The target is TsaE, a tRNA threonylcarbamoyladenosine biosynthesis protein from an unclassified Candidatus Dependentiae bacterium.

Target sequence: MKIFFELKDLDKIIKEYILPFMNKKKIFLFKGALGVGKTTLIKQIMKNCGIKELITSPTFNYVNNYKSEKNVDFYHFDLYRLDSQDSFLNLGFDEYLYKKNSYSFIEWPDVIHNITNNIELRDEICFLELSFIDNNFEKRMLVIS

Starting sequence of the 68-residue minibinder: GRPTKAEVDRLFQEGMDELERMSQDPEVQRQLEEQRERWRSALERIEDPDEALRIAERIIQLIRDDMR

Structure prediction before any mutation:
């Protein structure tokens, strides 16, 4: 599914095209070039889900944990600095993906593609790719699969 | 006072320079150069210097957020 939008309409896109999938999908994988707005999109999704606390990028610690007022866990991963899938496993991060009553939002997911292709997780995974259009700062394309 | 277009370009280049100092990873450096090239000419085409400054600051912030 391809969605063309401008950044000012991000909240509308989230409510229309992302939130409805959150009853079925629990793991959200984000792809896109540097500066396209992956972290901004994740922050806004979590705000729509009731996260009230300050949301910051987890680039140096790989994951930040949040909890909604309804006691649902939200995990924001940034795997950019992670050197291998074995490092992900040795840090115990795979346990987050199996945690009941939780959502995982993962930036730079390619390093763990074998884990995310696992048959036990595959049906819970949503892929999101965010792209620039025409070097116009406001224009984006979102591909959801 | 109101910025000039030259001041907007300088502030954008300074912002990109700061981002380059945050990481020595060659792939990050390559992607930052790609974004510097992408946005320099786009910002030049914005006639209103106040709008150009606002957008330049948003570009830098979006990149910083993706790097943090």
């Amino acid at each position: 599914m391809k969605i063309f939008f401008e950044l000012k309409d991000l909240d509308k896109i989230i409510k229309e095209y992302i939130l409805p999938f959150m009853n079925k999908k629990k793991i959200f994988l984000f792809k896109g070039a540097l500066g396209v707005g992956k972290t901004t999109l994740i922050k806004q999704i979590m705000k729509n889900c009731g996260i009230k606390e300050l949301i910051t990028s987890p680039t140096f610690n790989y994951v930040n944990n949040y909890k909604s007022e309804k006691n649902v866990d939200f995990y924001h991963f940034d795997l950019y600095r992670l050197d291998s899938q074995d490092s992900f496993l040795n840090l115990g991060f795979d346990e987050y993906l199996y945690k009941k009553n939780s959502y995982s939002f993962i930036e730079w997911p390619d390093v763990i593609h074998n884990i995310t292709n696992n048959i036990e997780l595959r049906d819970e995974i949503c892929f999101l790719e965010l792209s620039f259009i025409d070097n116009n700062f406001e224009k984006r394309m979102l591909v959801i699969s | 006072g109101r910025p000039t277009k030259a001041e907007v370009d300088r502030l954008f280049q300074e912002g990109m320079d700061e981002l380059e100092r945050m990481s020595q990873d060659p792939e990050v450096q390559r992607q930052l150069e790609e974004q510097r090239e992408r946005w320099r000419s786009a910002l030049e085409r914005i006639e209103d210097p106040d709008e150009a400054l606002r957008i330049a600051e948003r570009i830098i912030q979006l990149i910083r957020d993706d790097m943090r």

The site comprises the target's glycine-rich loop and adjoining helix (A33 to T40), a patch around Y80 and R81, and the stretch from F132 to R140. The binder meets it mainly through helices 2 and 3. All structures and binding changes here are computed, with none confirmed by measurement.

Each mutant is built on the template, meaning the best design so far, and compared with it. Replacements are always in the binder.

## Mutant 1

Q: Binder R38 touches target F132 and N135, I55 touches target F137, and D66 binds the glycine-rich loop and target K38. With R38Q, I55V and D66E, would the binder hold on more firmly?

A: No, far less firmly, by prediction. No reliable pose emerges, and the blame cannot be divided among the replacements.

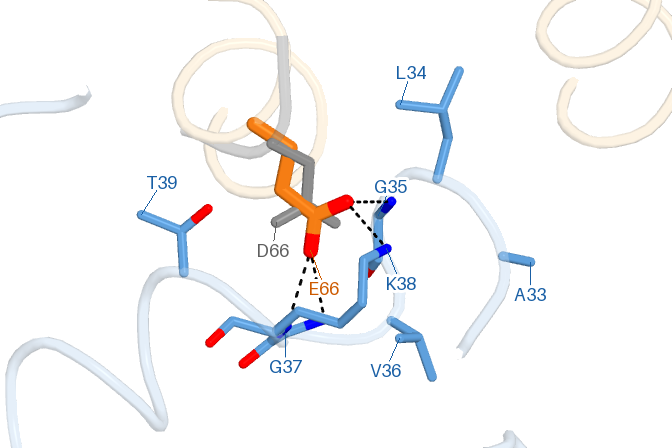
D66E beside target A33 to T39, with the old side chain gray, the new one orange and target residues blue. Dashes in these pictures mark polar contacts in a single prediction; the discussion ignores those that don't recur across predictions.

## Mutant 2

Q: Binder Q35, I59 and M67 rest on target F132, F137 and L34, respectively. What do Q35G, I59Q and M67A do to binding?

A: Predicted binding is about unchanged. G35 and A67 of the binder only graze the target, but Q59 hydrogen-bonds to the target G35 backbone and meets F132 and F137. Gains may offset losses.

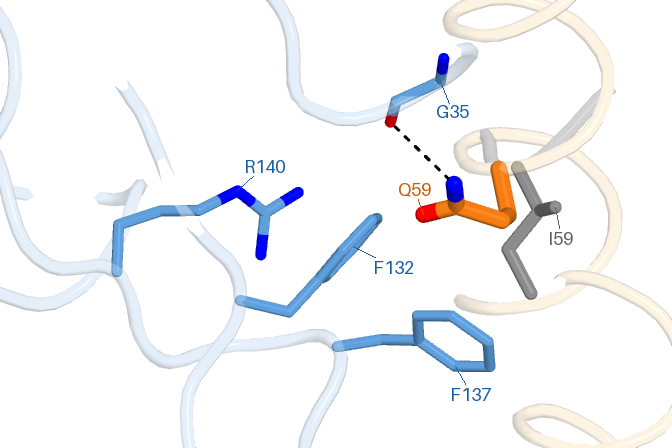
I59Q with target G35, F132, F137 and R140.

## Mutant 3

Q: Binder R38 lies against target F132 and N135, hydrogen-bonding to the latter. Does R38M compromise binding?

A: Yes, predicted binding weakens, with no dependable pose. Methionine cannot make arginine's hydrogen bond, which may matter in these surroundings.

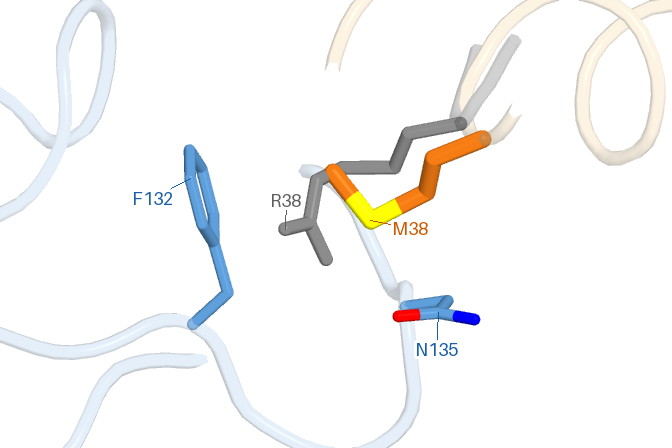
R38M with target F132 and N135.

## Mutant 4

Q: Binder D66 hydrogen-bonds to the backbone of target G35, V36 and T39 and salt-bridges to K38, while R68 brushes the area of target T59. Would D66H and R68N tighten the hold?

A: No, the predicted hold is far weaker, and the pose is uncertain. Losing the negative charge beside target K38 is a plausible cause, though R68N may contribute.

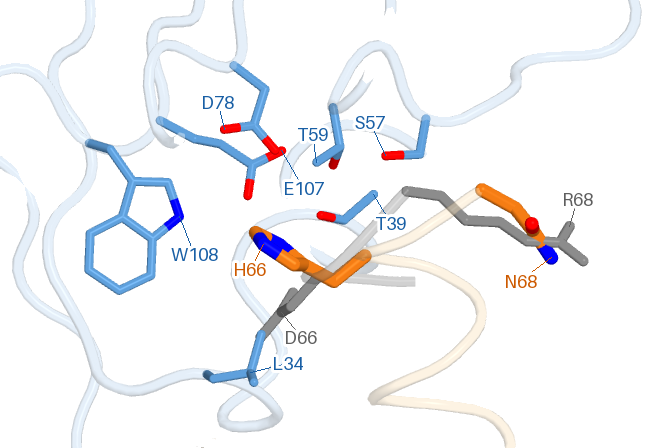
D66H and R68N near target L34, T39, T59 and E107.

## Mutant 5

Q: Binder R54 only grazes target E138. What consequence does R54K have?

A: Essentially none is predicted. The lysine makes no lasting target contact, so this peripheral position probably contributes little with either residue.

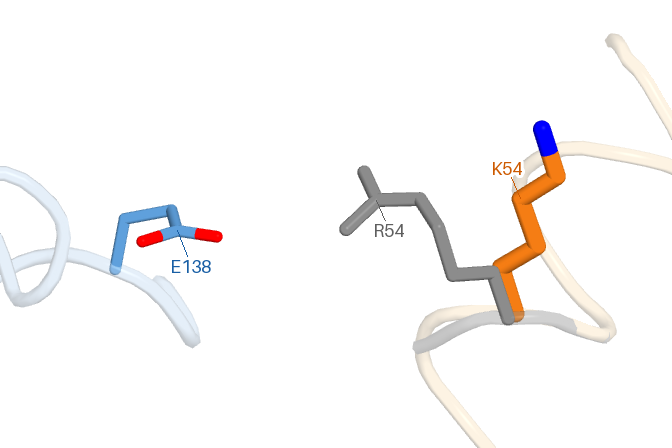
R54K with target E138.

## Mutant 6

Q: Binder D25, in a loop, scarcely reaches target Y80, and I59 rests on target F137. Do D25M and I59A compromise binding?

A: No, they bring a predicted improvement, and this mutant becomes the template. M25 lies against target Y80 and R81, while A59 still touches F137. A flexible nonpolar chain should suit the tyrosine ring, but neither replacement is tested alone.

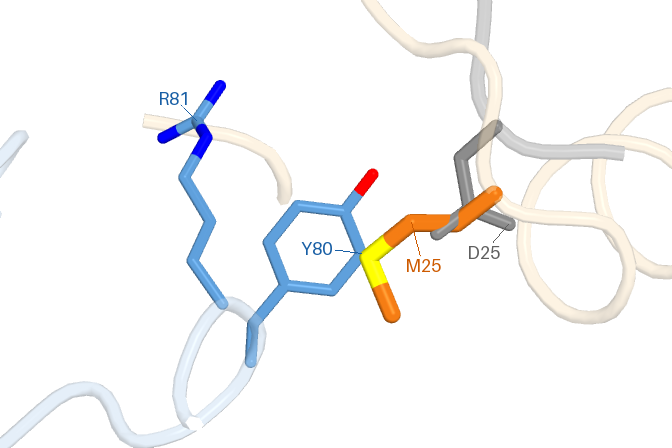
D25M with target Y80 and R81.

## Mutant 7

Q: Binder V28 touches target Y80, W39 covers target F132 and N135 to F137, and D66 binds the glycine-rich loop. Would V28W, W39I and D66Y give a firmer grip?

A: No, the expected grip is far weaker, with no trustworthy pose. Tyrosine may be too bulky for the loop, and isoleucine may cover less than tryptophan.

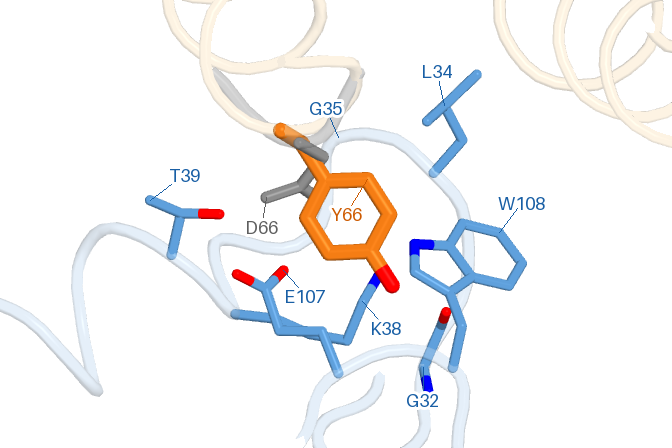
D66Y laid onto the earlier design's pose, near target L34, G35, K38 and T39.

## Mutant 8

Q: Binder I55 touches target F137, and D66 pairs with target K38. What follows from I55P and D66G?

A: Predicted binding becomes far weaker, and no pose is convincing. Proline may disrupt helix 3, while glycine removes the carboxylate altogether.

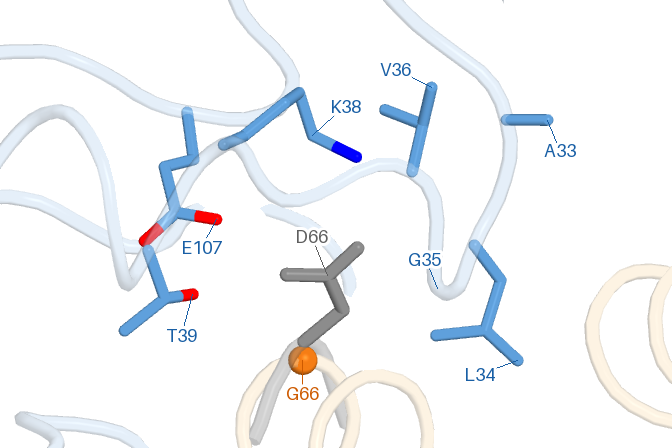
D66G with target A33 to V36, K38, T39 and E107.

## Mutant 9

Q: Binder S23 grazes target Y80, L32 meets target L34, and D66 binds the glycine-rich loop. Do S23D, L32M and D66E compromise binding?

A: No, the prediction roughly matches the template, which stays. D23 salt-bridges to target R81, M32 still meets L34, and E66 binds the loop and K38. However, binder D65 loses its hydrogen bond to target T39 and M67 leaves L34, perhaps cancelling any gain.

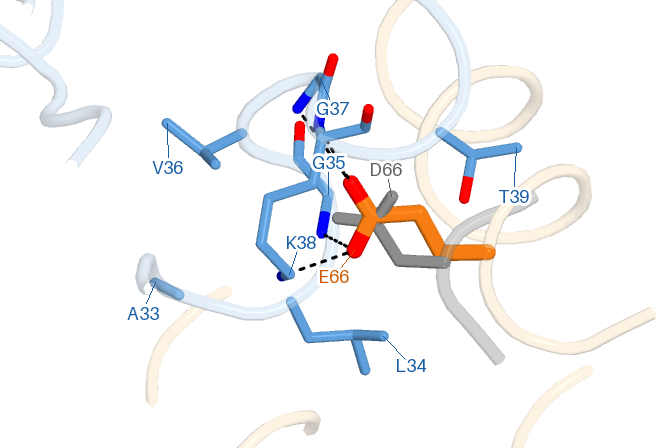
D66E with target A33 to T39.

## Mutant 10

Q: Binder D66 hydrogen-bonds to target G35, V36 and T39 and pairs with K38, close to the like-charged E107. Would D66E alone hold the target more firmly?

A: Yes, more firmly in the prediction, and this becomes the template. E66 hydrogen-bonds to the backbone of target G35, G37 and K38, lies against G35 and K38, and keeps the salt bridge.

Such loops typically cradle phosphate with their backbone NH groups, and the longer side chain may seat its negative charge better there. Mutants 1 and 9 also carry D66E, so its benefit appears to depend on the accompanying sequence.

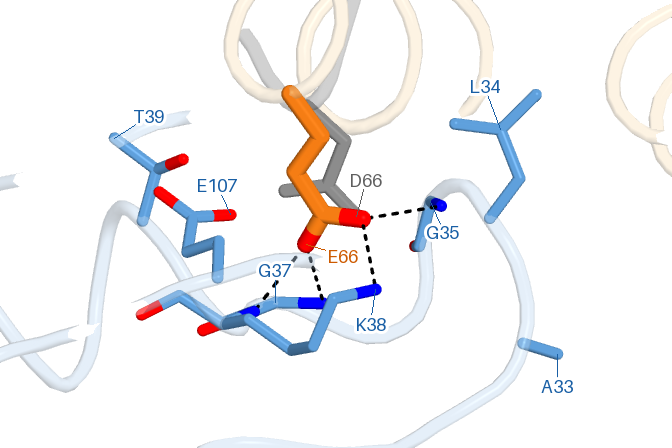
D66E with target G35, G37, K38, T39 and E107.

## Mutant 11

Q: Binder R38 meets target F132 and N135, and L62 meets target G35 and F137. How do R38M and L62I affect binding?

A: It is predicted to be far weaker, without a reliable pose. R38M is already unfavorable in mutant 3, and isoleucine's branching near the backbone may fit poorly too.

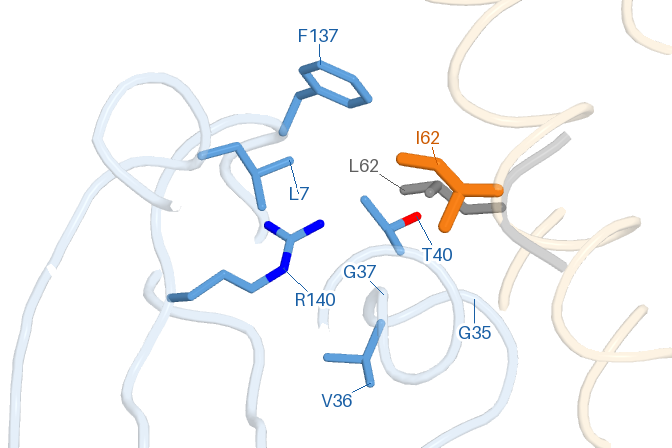
L62I near target G35, T40, F137 and R140.

## Mutant 12

Q: Binder R58 salt-bridges to target E138, R58 and L62 touch target F137, and E66 sits in the glycine-rich loop. Do R58Y, L62G and E66Y compromise binding?

A: Yes, severely, by prediction, leaving the pose unresolved. Removing the charged partners of target E138 and K38, along with leucine's packing, probably costs too much.

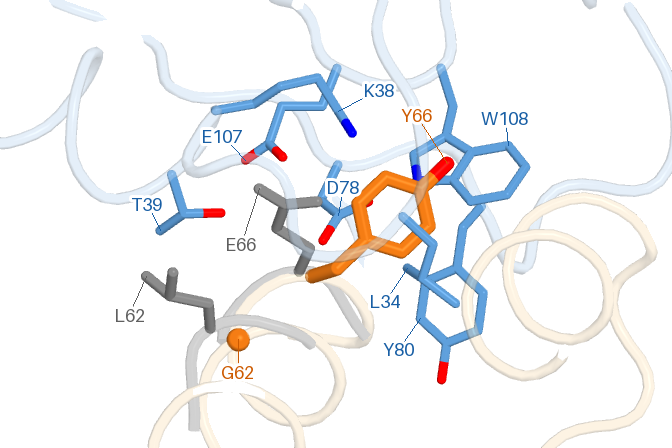
E66Y and L62G laid onto the earlier design's pose, near target L34, K38, T39 and E107.

## Mutant 13

Q: Binder V28 touches target Y80, I63 touches target L34 and G35, and R68 skims the area of target D78. Would V28S, I63N and R68V strengthen the hold?

A: No, the computed hold is far weaker, with no credible pose. Polar serine and asparagine may be poor partners for the target's tyrosine ring and leucine.

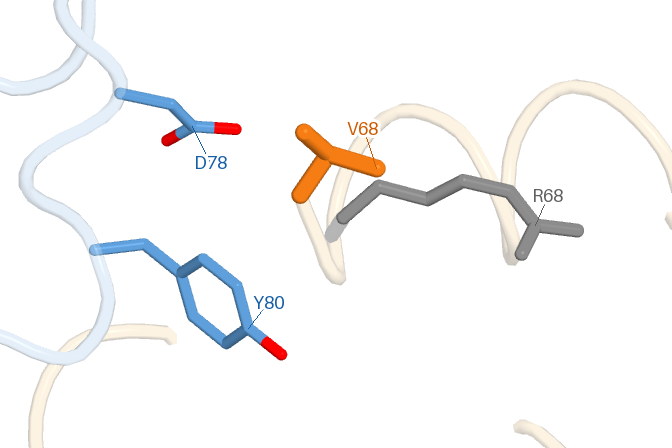
R68V laid onto the earlier design's pose, with target D78 and Y80.

## Mutant 14

Q: Binder R38 hydrogen-bonds to target N135, I63 rests on target L34 and G35, and E66 pairs with target K38. What do R38I, I63V and E66L do?

A: Predicted binding falls sharply, and the pose is uncertain. Leucine offers the loop neither charge nor hydrogen bonds, a likely cause that is not isolated here.

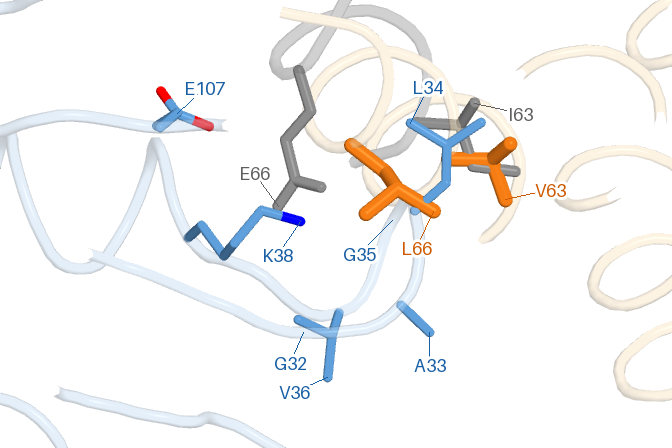
E66L and I63V laid onto the earlier design's pose, near target L34, G35 and K38.

## Mutant 15

Q: Binder R38 still touches target F132 and hydrogen-bonds to N135. Does R38M alone compromise the current template?

A: Yes, predicted binding is far weaker. M38 touches both residues without the hydrogen bond, and binder W39 loses target N135. These losses apparently outweigh new contacts between binder Q35 and target L34.

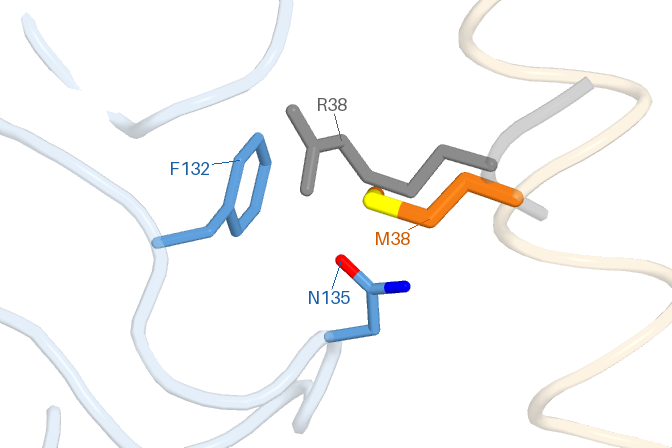
R38M with target F132 and N135.

## Mutant 16

Q: Binder Q35 rests on target F132. Would Q35L make the binder hold on more firmly?

A: No, less firmly, by prediction. L35 reaches target F132 and F137, and binder R38 and A42 also meet F137. But binder W39 loses target F132 and N135, and R58 loses F137. The new packing may come at the expense of the old.

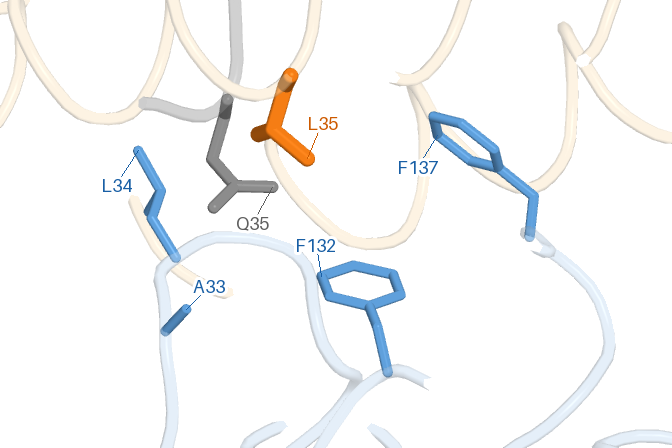
Q35L with target A33, L34, F132 and F137.

## Mutant 17

Q: Binder Q35 and R38 touch target F132, R38 hydrogen-bonds to target N135, and A42 barely reaches N135. What consequence do Q35L, R38M and A42H have together?

A: Predicted binding becomes far stronger, and this becomes the template. L35 and M38 both lie against target F132 and F137, with L35 also reaching L34. H42 meets target N136 and F137 and hydrogen-bonds to the F137 backbone. Binder R45 gains hydrogen bonds to the backbone of target D134 and N135, although W39 gives up F132 and N135.

Q35L and R38M are each unfavorable alone, so the replacements appear to cooperate. The new backbone bonds may make up for arginine's lost one, letting the nonpolar pair settle on the phenylalanines. A42H is never tested alone, so its share is unknown.

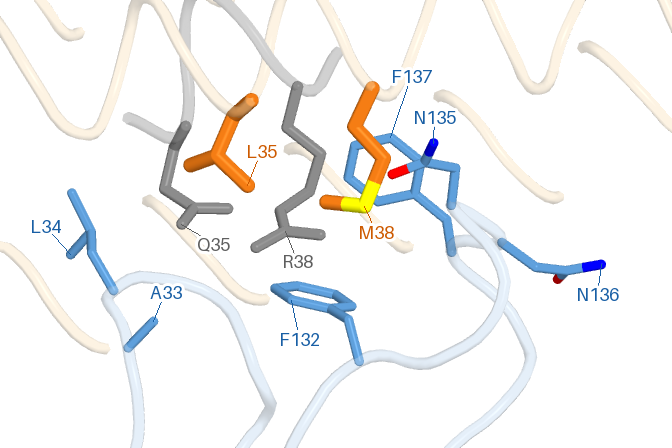
R38M and Q35L with target L34, F132, N135 and F137.

## What this target wants

The best design is mutant 17, carrying D25M, Q35L, R38M, A42H, I59A and D66E. Its modelled interface is confident, and its predicted binding is far better than the starting design's.

Final sequence: GRPTKAEVDRLFQEGMDELERMSQMPEVQRQLEELREMWRSHLERIEDPDEALRIAERAIQLIRDEMR

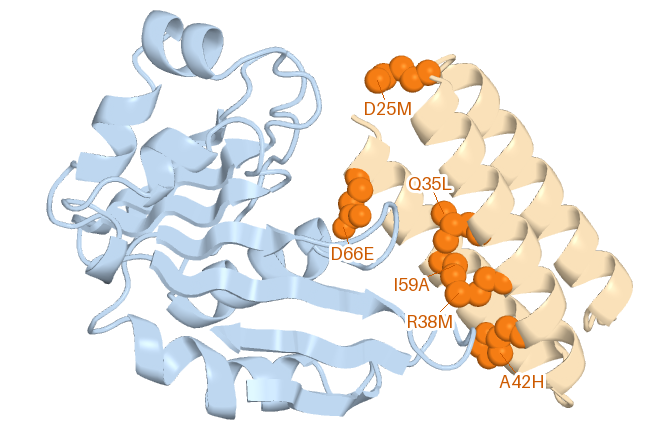
The final complex, with the target pale blue, the binder pale orange and side chains that differ from the start as orange spheres.

The predictions favor an acidic residue at binder position 66, preferably glutamate, facing the target's glycine-rich loop and K38. Every mutant without an acid there fares far worse, though each has other replacements too.

They also favor nonpolar cover for the target's exposed hydrophobic residues: binder M25 and V28 on Y80, binder L32, I63 and M67 on L34, and binder L35, M38, W39 and A59 around F137. At the edge, binder H42 and R45 hydrogen-bond to the target backbone, and R58 pairs with target E138.

The predictions argue against introducing L35 or M38 singly, since they succeed only together and alongside H42. With less certainty, they also discourage polar residues at binder positions 28 and 63, and proline or glycine within helix 3.